A minibinder against a putative quinol monooxygenase from Planomonospora

The target, a putative quinol monooxygenase, had this sequence: MTDDTLLLRATFQIREEALEAFTDHARALVDAARSEKGVLSYEVLQDPDRPGRYVFLEEYADDDAMRTHMASELVQSYLRRLPRWLAAPATARVGGVRPLDRFSIDPA

The starting binder, 72 residues long, had this one: SALEVLEKAYEEMVEMIKKNSGNKSKEEVEEILAELKEQYELLKESIDDTTTPDEVKGRLFYLKIMVAYKLR

Predicted complex (target, then binder):
């Protein structure tokens, strides 16, 4: 038996005219996810040189946690709107992650 | 139509599971198919006259992610 967690990386290219609506929903998703049991981390990231390209990086304790998150009305509302916001096909990568070694550099 | 988008996607996911289940036992495949069917029935029940095909496509995105994870 392993204690693997689940990592989901979803990538979206968002049309310029949809950016405000998309970011409003993304903020709501991040805020809600921070209080969900089994959501270990939930971040929406943007490449500073590629406006409109967003990455959701999501870690879940197990697939039950991911299923519960995805079943929520907030997520389902987002998913219903998402195709109208896309400038290109959405993509995702998902898999289990075994425990990782941790390394750090202290701030100055 | 919204329902046609759902039915096509469901059939495609069933075929994907059957063709891409290499390291899975028959019982594991049946469990994945049962979970997919449950999610399909819930989504199908939620479709009404106001539901657009795009809305269904969006909701199917995460269902496809779940299936892909189960097939690993």
């Amino acid at each position: 038996m392993t204690d693997d967690t689940l990592l989901l990386r979803a990538t979206f290219q968002i049309r310029e005219e949809a950016l405000e609506a998309f970011t409003d929903h993304a903020r709501a998703l991040v805020d809600a996810a921070r209080s969900e049991k089994g959501v270990l981390s939930y971040e929406v990231l943007q490449d500073p040189d590629r406006p409109g390209r967003y990455v959701f990086l999501e870690e879940y304790a197990d697939d039950d946690a991911m299923r519960t998150h995805m079943a929520s009305e907030l997520v389902q509302s987002y998913l219903r709107r998402l195709p109208r916001w896309l400038a290109a096909p959405a993509t995702a990568r998902v898999g289990g992650v075994r425990p990782l070694d941790r390394f750090s550099i202290d701030p100055a | 139509s919204a329902l046609e988008v759902l039915e096509k996607a469901y059939e495609e996911m069933v075929e994907m599971i059957k063709k891409n289940s290499g390291n899975k036992s028959k019982e594991e495949v049946e469990e994945i198919l049962a979970e997919l069917k449950e999610q399909y029935e819930l989504l199908k029940e939620s479709i009404d006259d106001t539901t657009t095909p795009d809305e269904v496509k969006g909701r199917l995105f995460y269902l496809k992610i779940m299936v892909a994870y189960k097939l690993r």

The site combined strands bearing the target's L6, L8, F12, A92 and V94 with helices bearing D63, M70, Q76, R80 and P83, so a nonpolar surface was flanked by charged and polar groups. The binder met it mainly through its third helix, with F61, I65 and Y69 against the strands and K70 in a salt bridge to the target's D63. All structures and binding effects described here were computed, and none is an experimental measurement. Each variant was made from, and compared with, the best design up to that point, called the parent.

The first variant combined D to L at position 54 with Y to W at position 62, both in the third helix. In the parent, D54 rested on the target's P83 and Y62 on its M70. The pair ranked worse. L54 still met P83 and W62 reached the target's M66 as well as M70, but the binder's Y69 lost touch with D63. The larger ring may have shifted the helix, though the two mutations could not be judged separately.

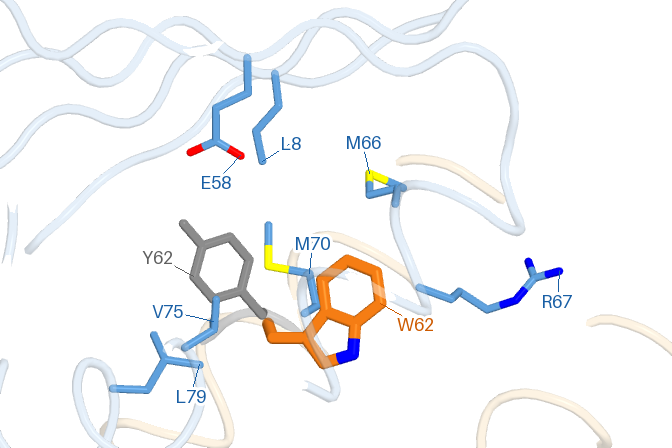
Y to W at position 62 near target L8, E58, M66, M70 and L79, with the old side chain gray, the new one orange and target residues blue. The close-ups each come from a single predicted structure, whose polar contacts are dashed; the discussion ignores those that don't recur across predictions.

At the binder's C-terminus, where the loop residue R72 lay against the target's G95, came R to I at position 72. Predicted binding was weaker. Isoleucine only grazed V94 and G95, although the binder's M66 picked up a contact with the target's R67. A shorter, branched side chain probably could not lie along the strand as arginine had.

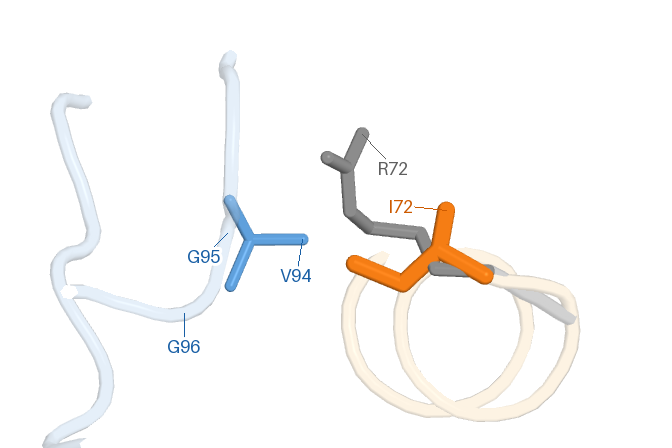
R to I at position 72, beside target V94, G95 and G96.

The mutation I to F at position 65 changed a third-helix residue nestled among the target's L8, A92 and V94. This variant ranked far worse, and no reliable bound arrangement emerged. Phenylalanine is also nonpolar, so the likely trouble was fitting a broad, rigid ring into the space isoleucine had filled.

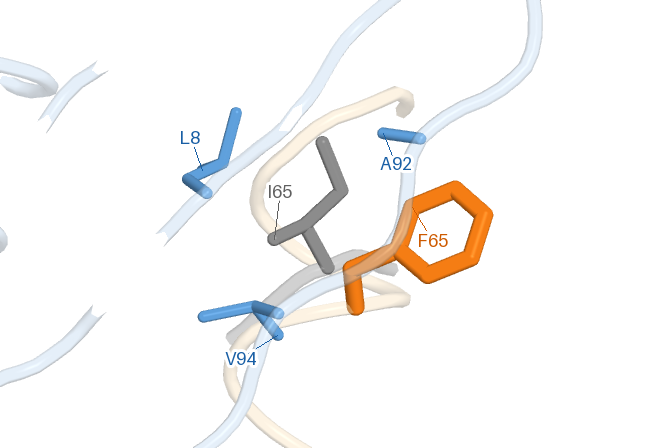
I to F at position 65, among target L8, A92 and V94.

Next, M to K at position 66 was paired with R to Q at position 72. The binder's M66, in the third helix, had no lasting contact with the target, while R72 touched G95. The variant underperformed in silico and could not be placed on the target with confidence. Lysine may have been unwelcome near the target's R67, or glutamine a poor substitute at the terminus, but neither was tested alone.

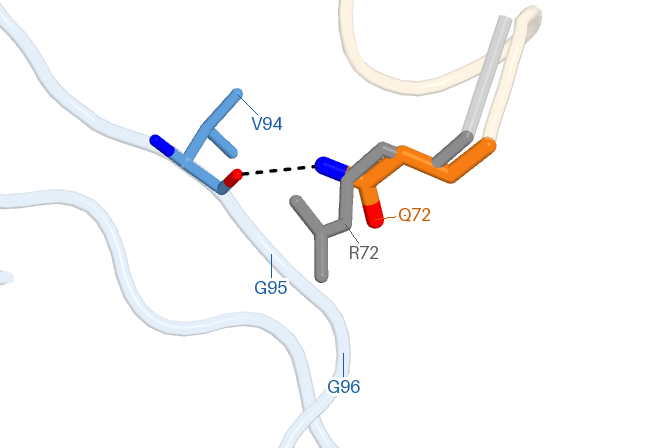
R to Q at position 72, near target V94, G95 and G96.

The third helix made only glancing contact with the target's L79 and P83 at G58, the site of G to V at position 58. Predicted binding became far weaker, and the position of the binder was uncertain. Glycine lets a helix approach another surface very closely, and valine's branched side chain plausibly took up room that was not available.

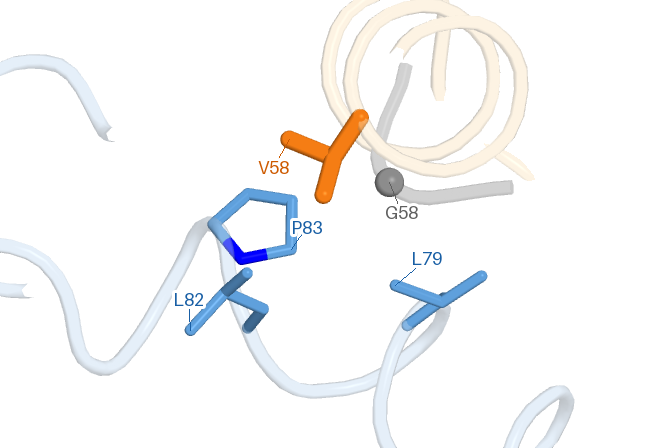
G to V at position 58, facing target L79, L82 and P83.

With I to W at position 65, the isoleucine lying against the target's L8, A92 and V94 was again exchanged. The result ranked far worse and gave no dependable model of the complex. Together with the phenylalanine variant, this suggested that the spot could not take a bulky aromatic group.

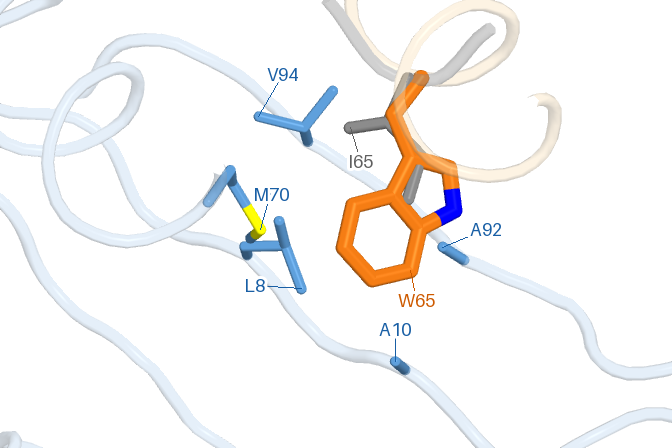
I to W at position 65, with target L8, A10, M70, A92 and V94.

The mutation R to K at position 59 altered a third-helix arginine that hydrogen-bonded to the target's Q76 and lay against R80, bringing two positive charges together. Lysine underperformed in silico. It stayed against R80, but the hydrogen bond disappeared, as did the contact between the binder's Y69 and the target's D63. It seemingly kept the electrostatic cost while giving up a compensating interaction.

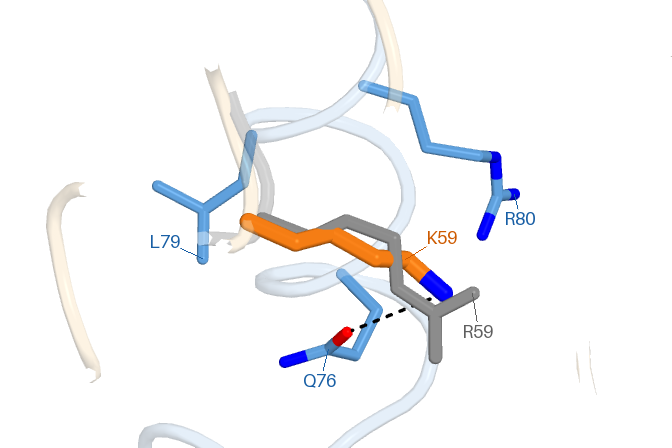
R to K at position 59, near target Q76, L79 and R80.

Another variant joined D to G at position 54, where aspartate met the target's P83, with I to V at position 65, where isoleucine met L8, A92 and V94. It ranked worse. Glycine scarcely reached P83, and valine kept L8 and V94 but lost A92. Both mutations removed packing, and glycine also tends to loosen a helix, so either could have been responsible.

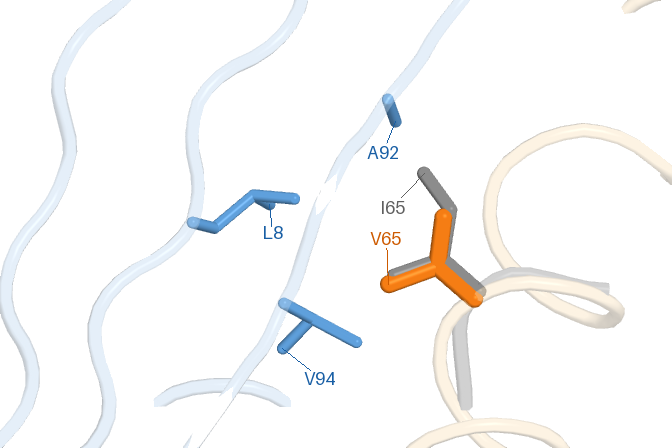
I to V at position 65, among target L8, A92 and V94.

Then I to E at position 65 put an acid in place of the contact with the target's L8, A92 and V94. Predicted binding was far weaker, with no trustworthy placement of the binder. Burying a carboxylate among nonpolar side chains strips it of water without supplying a partner, so this position appeared sensitive to polarity as well as size.

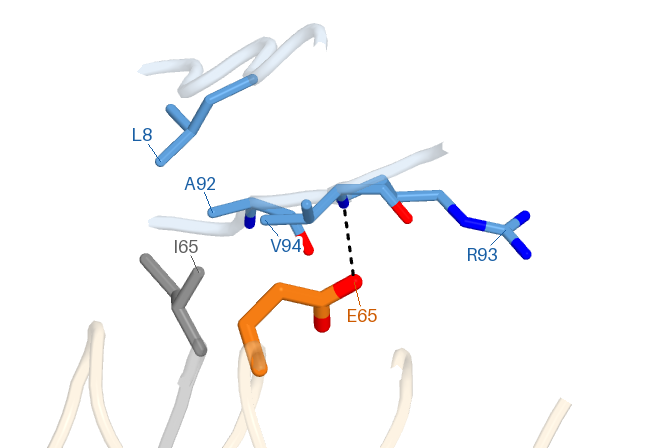
E in place of I at position 65, with target L8, A92, R93 and V94.

In the third helix, E55 lay against the target's R80, and E to D at position 55 shortened it by one carbon. This variant ranked worse. D55 left R80 for a salt bridge with R84, while the binder's T52 gained a hydrogen bond to R84 and its R59 a contact with L79. These gains did not explain the outcome; perhaps glutamate's reach to R80 mattered more, or aspartate suited the helix less.

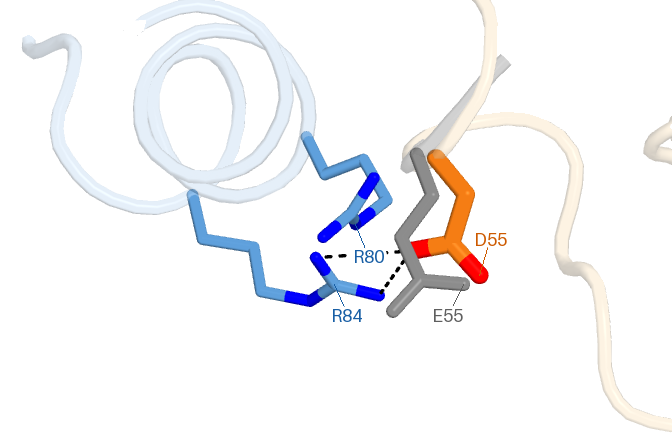
E to D at position 55, near target R80 and R84.

The mutation Y to F at position 62 removed the hydroxyl from the ring that sat on the target's M70. The ranking was essentially unchanged, and the parent was retained. F62 touched L8, M70 and L79, and the binder's M66 met R67. In this background the ring seemed to do most of the work, with the hydroxyl dispensable.

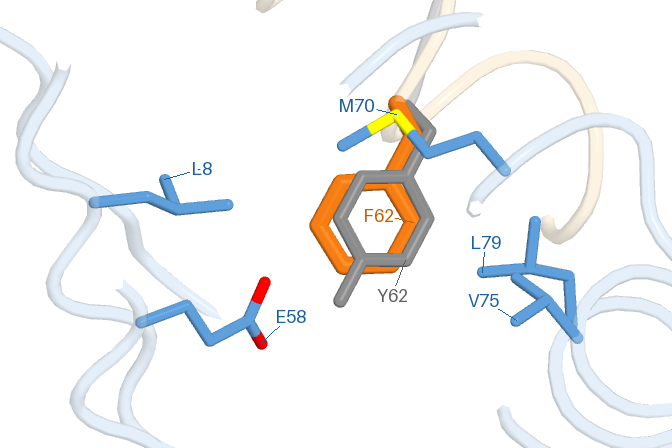
Y to F at position 62, with target L8, E58, M70, V75 and L79.

With E to R at position 55, the residue lying against the target's R80 had its charge reversed. The variant underperformed by a wide margin in silico, and its binding geometry was unresolved. Repulsion was the likely cause, since the new arginine would have joined the binder's R59 close to the target's R80 and R84.

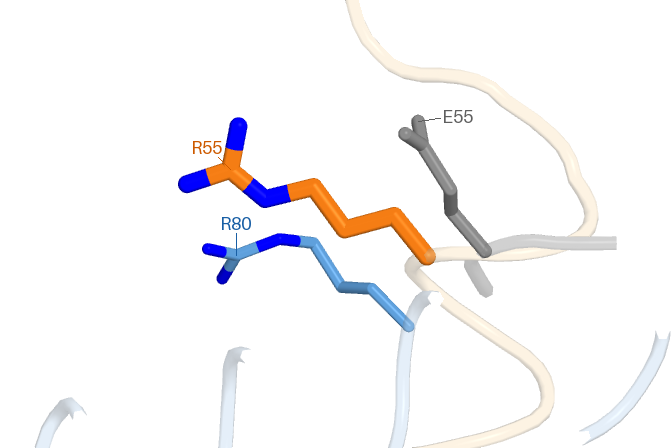
E to R at position 55, beside target R80.

The terminal arginine resting on the target's G95 was changed again, by R to P at position 72. Predicted binding was weaker, and proline made no persistent contact with the target. As with isoleucine, a compact residue apparently lacked the reach to cover the strand.

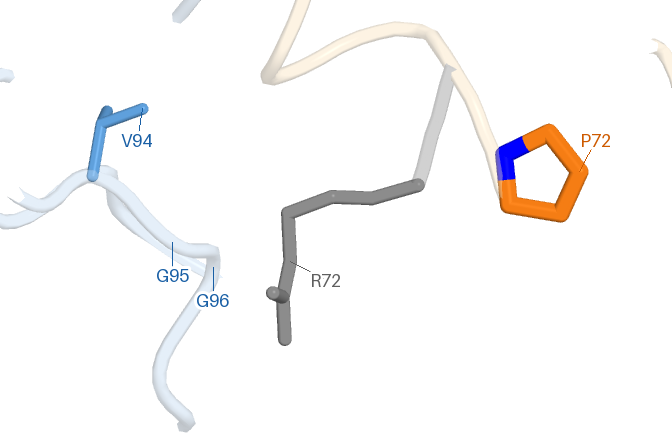
R to P at position 72, near target V94, G95 and G96.

A single mutation, D to F at position 54, replaced the aspartate on the target's P83. It ranked worse, although phenylalanine still lay against P83, so the contacts offered no explanation. Aspartate may have helped through its negative charge, which suits both the start of a helix and the vicinity of the target's R84. That would also fit the leucine and glycine variants, though each carried a second mutation.

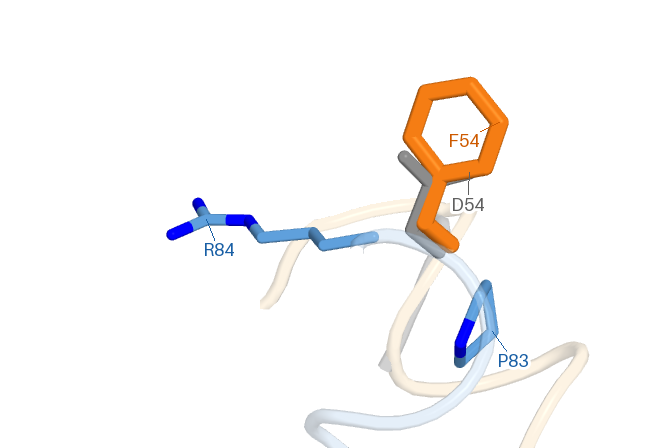
D to F at position 54, beside target P83 and R84.

In the first helix, A to G at position 9 changed a residue with no regular target contact. The variant underperformed in silico. Glycine made no such contact either, so any cost was probably internal, since alanine stabilizes helices better and can help them pack together.

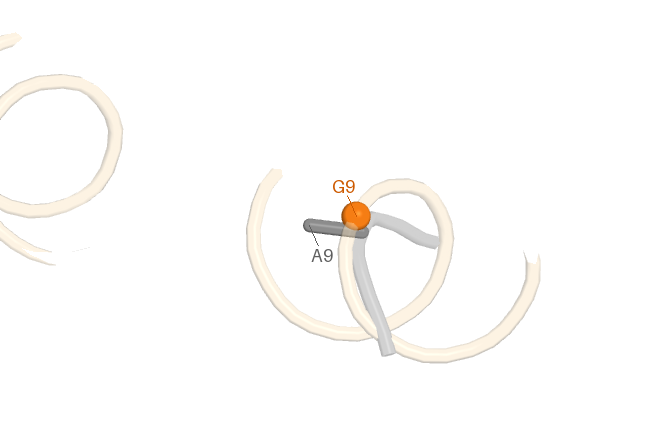
A to G at position 9, with no target residue close enough to be drawn.

The mutation R to L at position 59 replaced the arginine that hydrogen-bonded to the target's Q76 and sat next to the like-charged R80. This variant ranked far better and became the parent. Leucine packed against Q76, L79 and R80. The binder's E55 now formed a salt bridge with R80, S46 made a backbone hydrogen bond to it, and Q39 reached R67, while D54 left P83. Removing the positive charge, which lysine had preserved, probably let R80 settle among favorable partners while leucine supplied nonpolar packing.

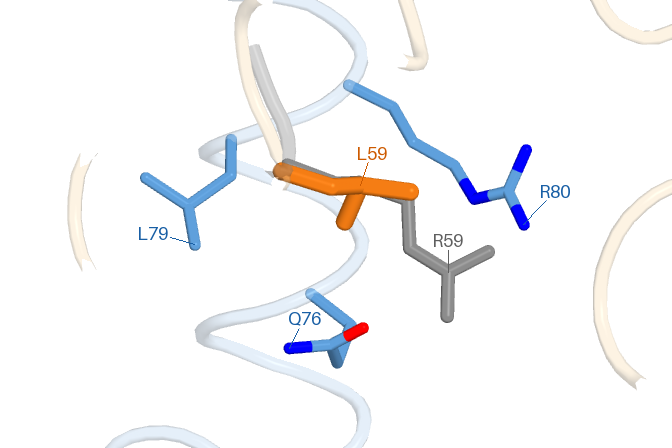
R to L at position 59, with target Q76, L79 and R80.

In this new parent, Y62 touched the target's L8, M70, V75 and L79 and hydrogen-bonded to E58. The mutation Y to L at position 62 made predicted binding weaker. Leucine kept only M70 and L79, and the binder's Q39 lost R67, although its F61 gained L79. Since phenylalanine had been tolerated earlier, the loss of the ring's broad surface seemed the likelier cause, though the hydrogen bond could have mattered in this background.

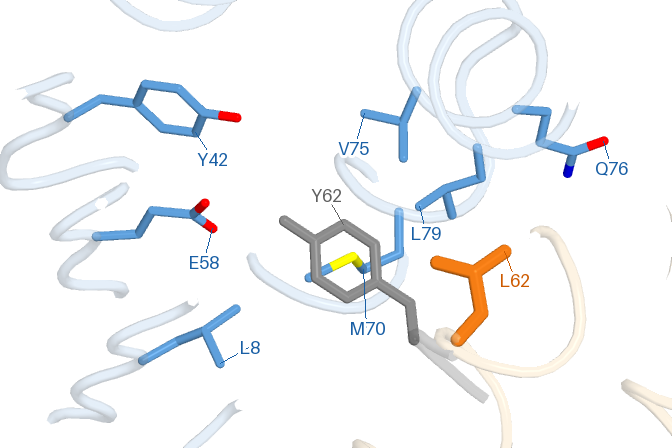
Y to L at position 62, with target L8, Y42, E58, M70, V75, Q76 and L79.

The same parent received E to K at position 15 and M to L at position 66. E15, in the first helix, had no stable target contact, while the binder's M66 now touched the target's own M66. The pair outperformed the parent in silico and was carried forward. K15 stayed off the interface, whereas L66 packed against the target's D63, M66, R67 and M70. The binder's L63 gained M70, and its Y62 added packing with the target's E58 and M66 while losing V75. Closer packing around leucine was a plausible reason, but neither mutation was isolated, and K15 could have acted through the binder's fold or charge.

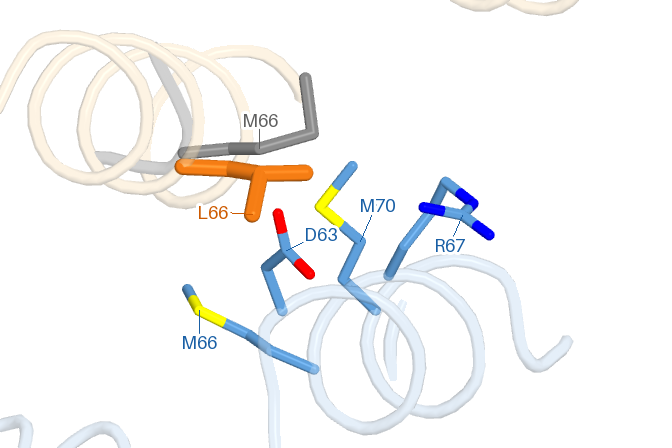
M to L at position 66, with target D63, M66, R67 and M70.

That variant, carrying K15, L59 and L66, was the best overall. It ranked far better than the starting design, and its interface was predicted with confidence.

Its sequence was: SALEVLEKAYEEMVKMIKKNSGNKSKEEVEEILAELKEQYELLKESIDDTTTPDEVKGLLFYLKILVAYKLR

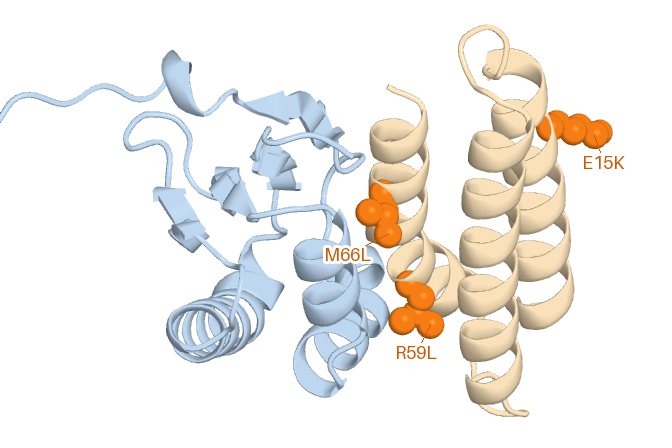
The final complex, with the target pale blue, the binder pale orange and the side chains that differ from the start as orange spheres.

Taken together, the predictions favored a third helix with a closely fitted nonpolar face. Position 65 needed a medium-sized aliphatic side chain, best isoleucine, against the target's L8, A92 and V94. Position 62 suited tyrosine or phenylalanine over M70, and position 58 favored glycine over valine. Leucine at 59 brought the clearest predicted gain, and leucine at 66 packed well, though it was tested only with K15. The binder's F61, on the target's F12, A90 and A92, and Y69, on L6, D63, V94 and G95, also carried the interface but were never varied.

Around that face, the predictions favored complementary charges: the binder's E55 with the target's R80 and, in untested pairings, E35 with R67 and K70 with D63. They also favored keeping the binder's D54, R72 and A9. The things to avoid were positive charge facing the target's R80, an aromatic or acidic residue at 65, a branched side chain at 58, and compact replacements for the terminal arginine.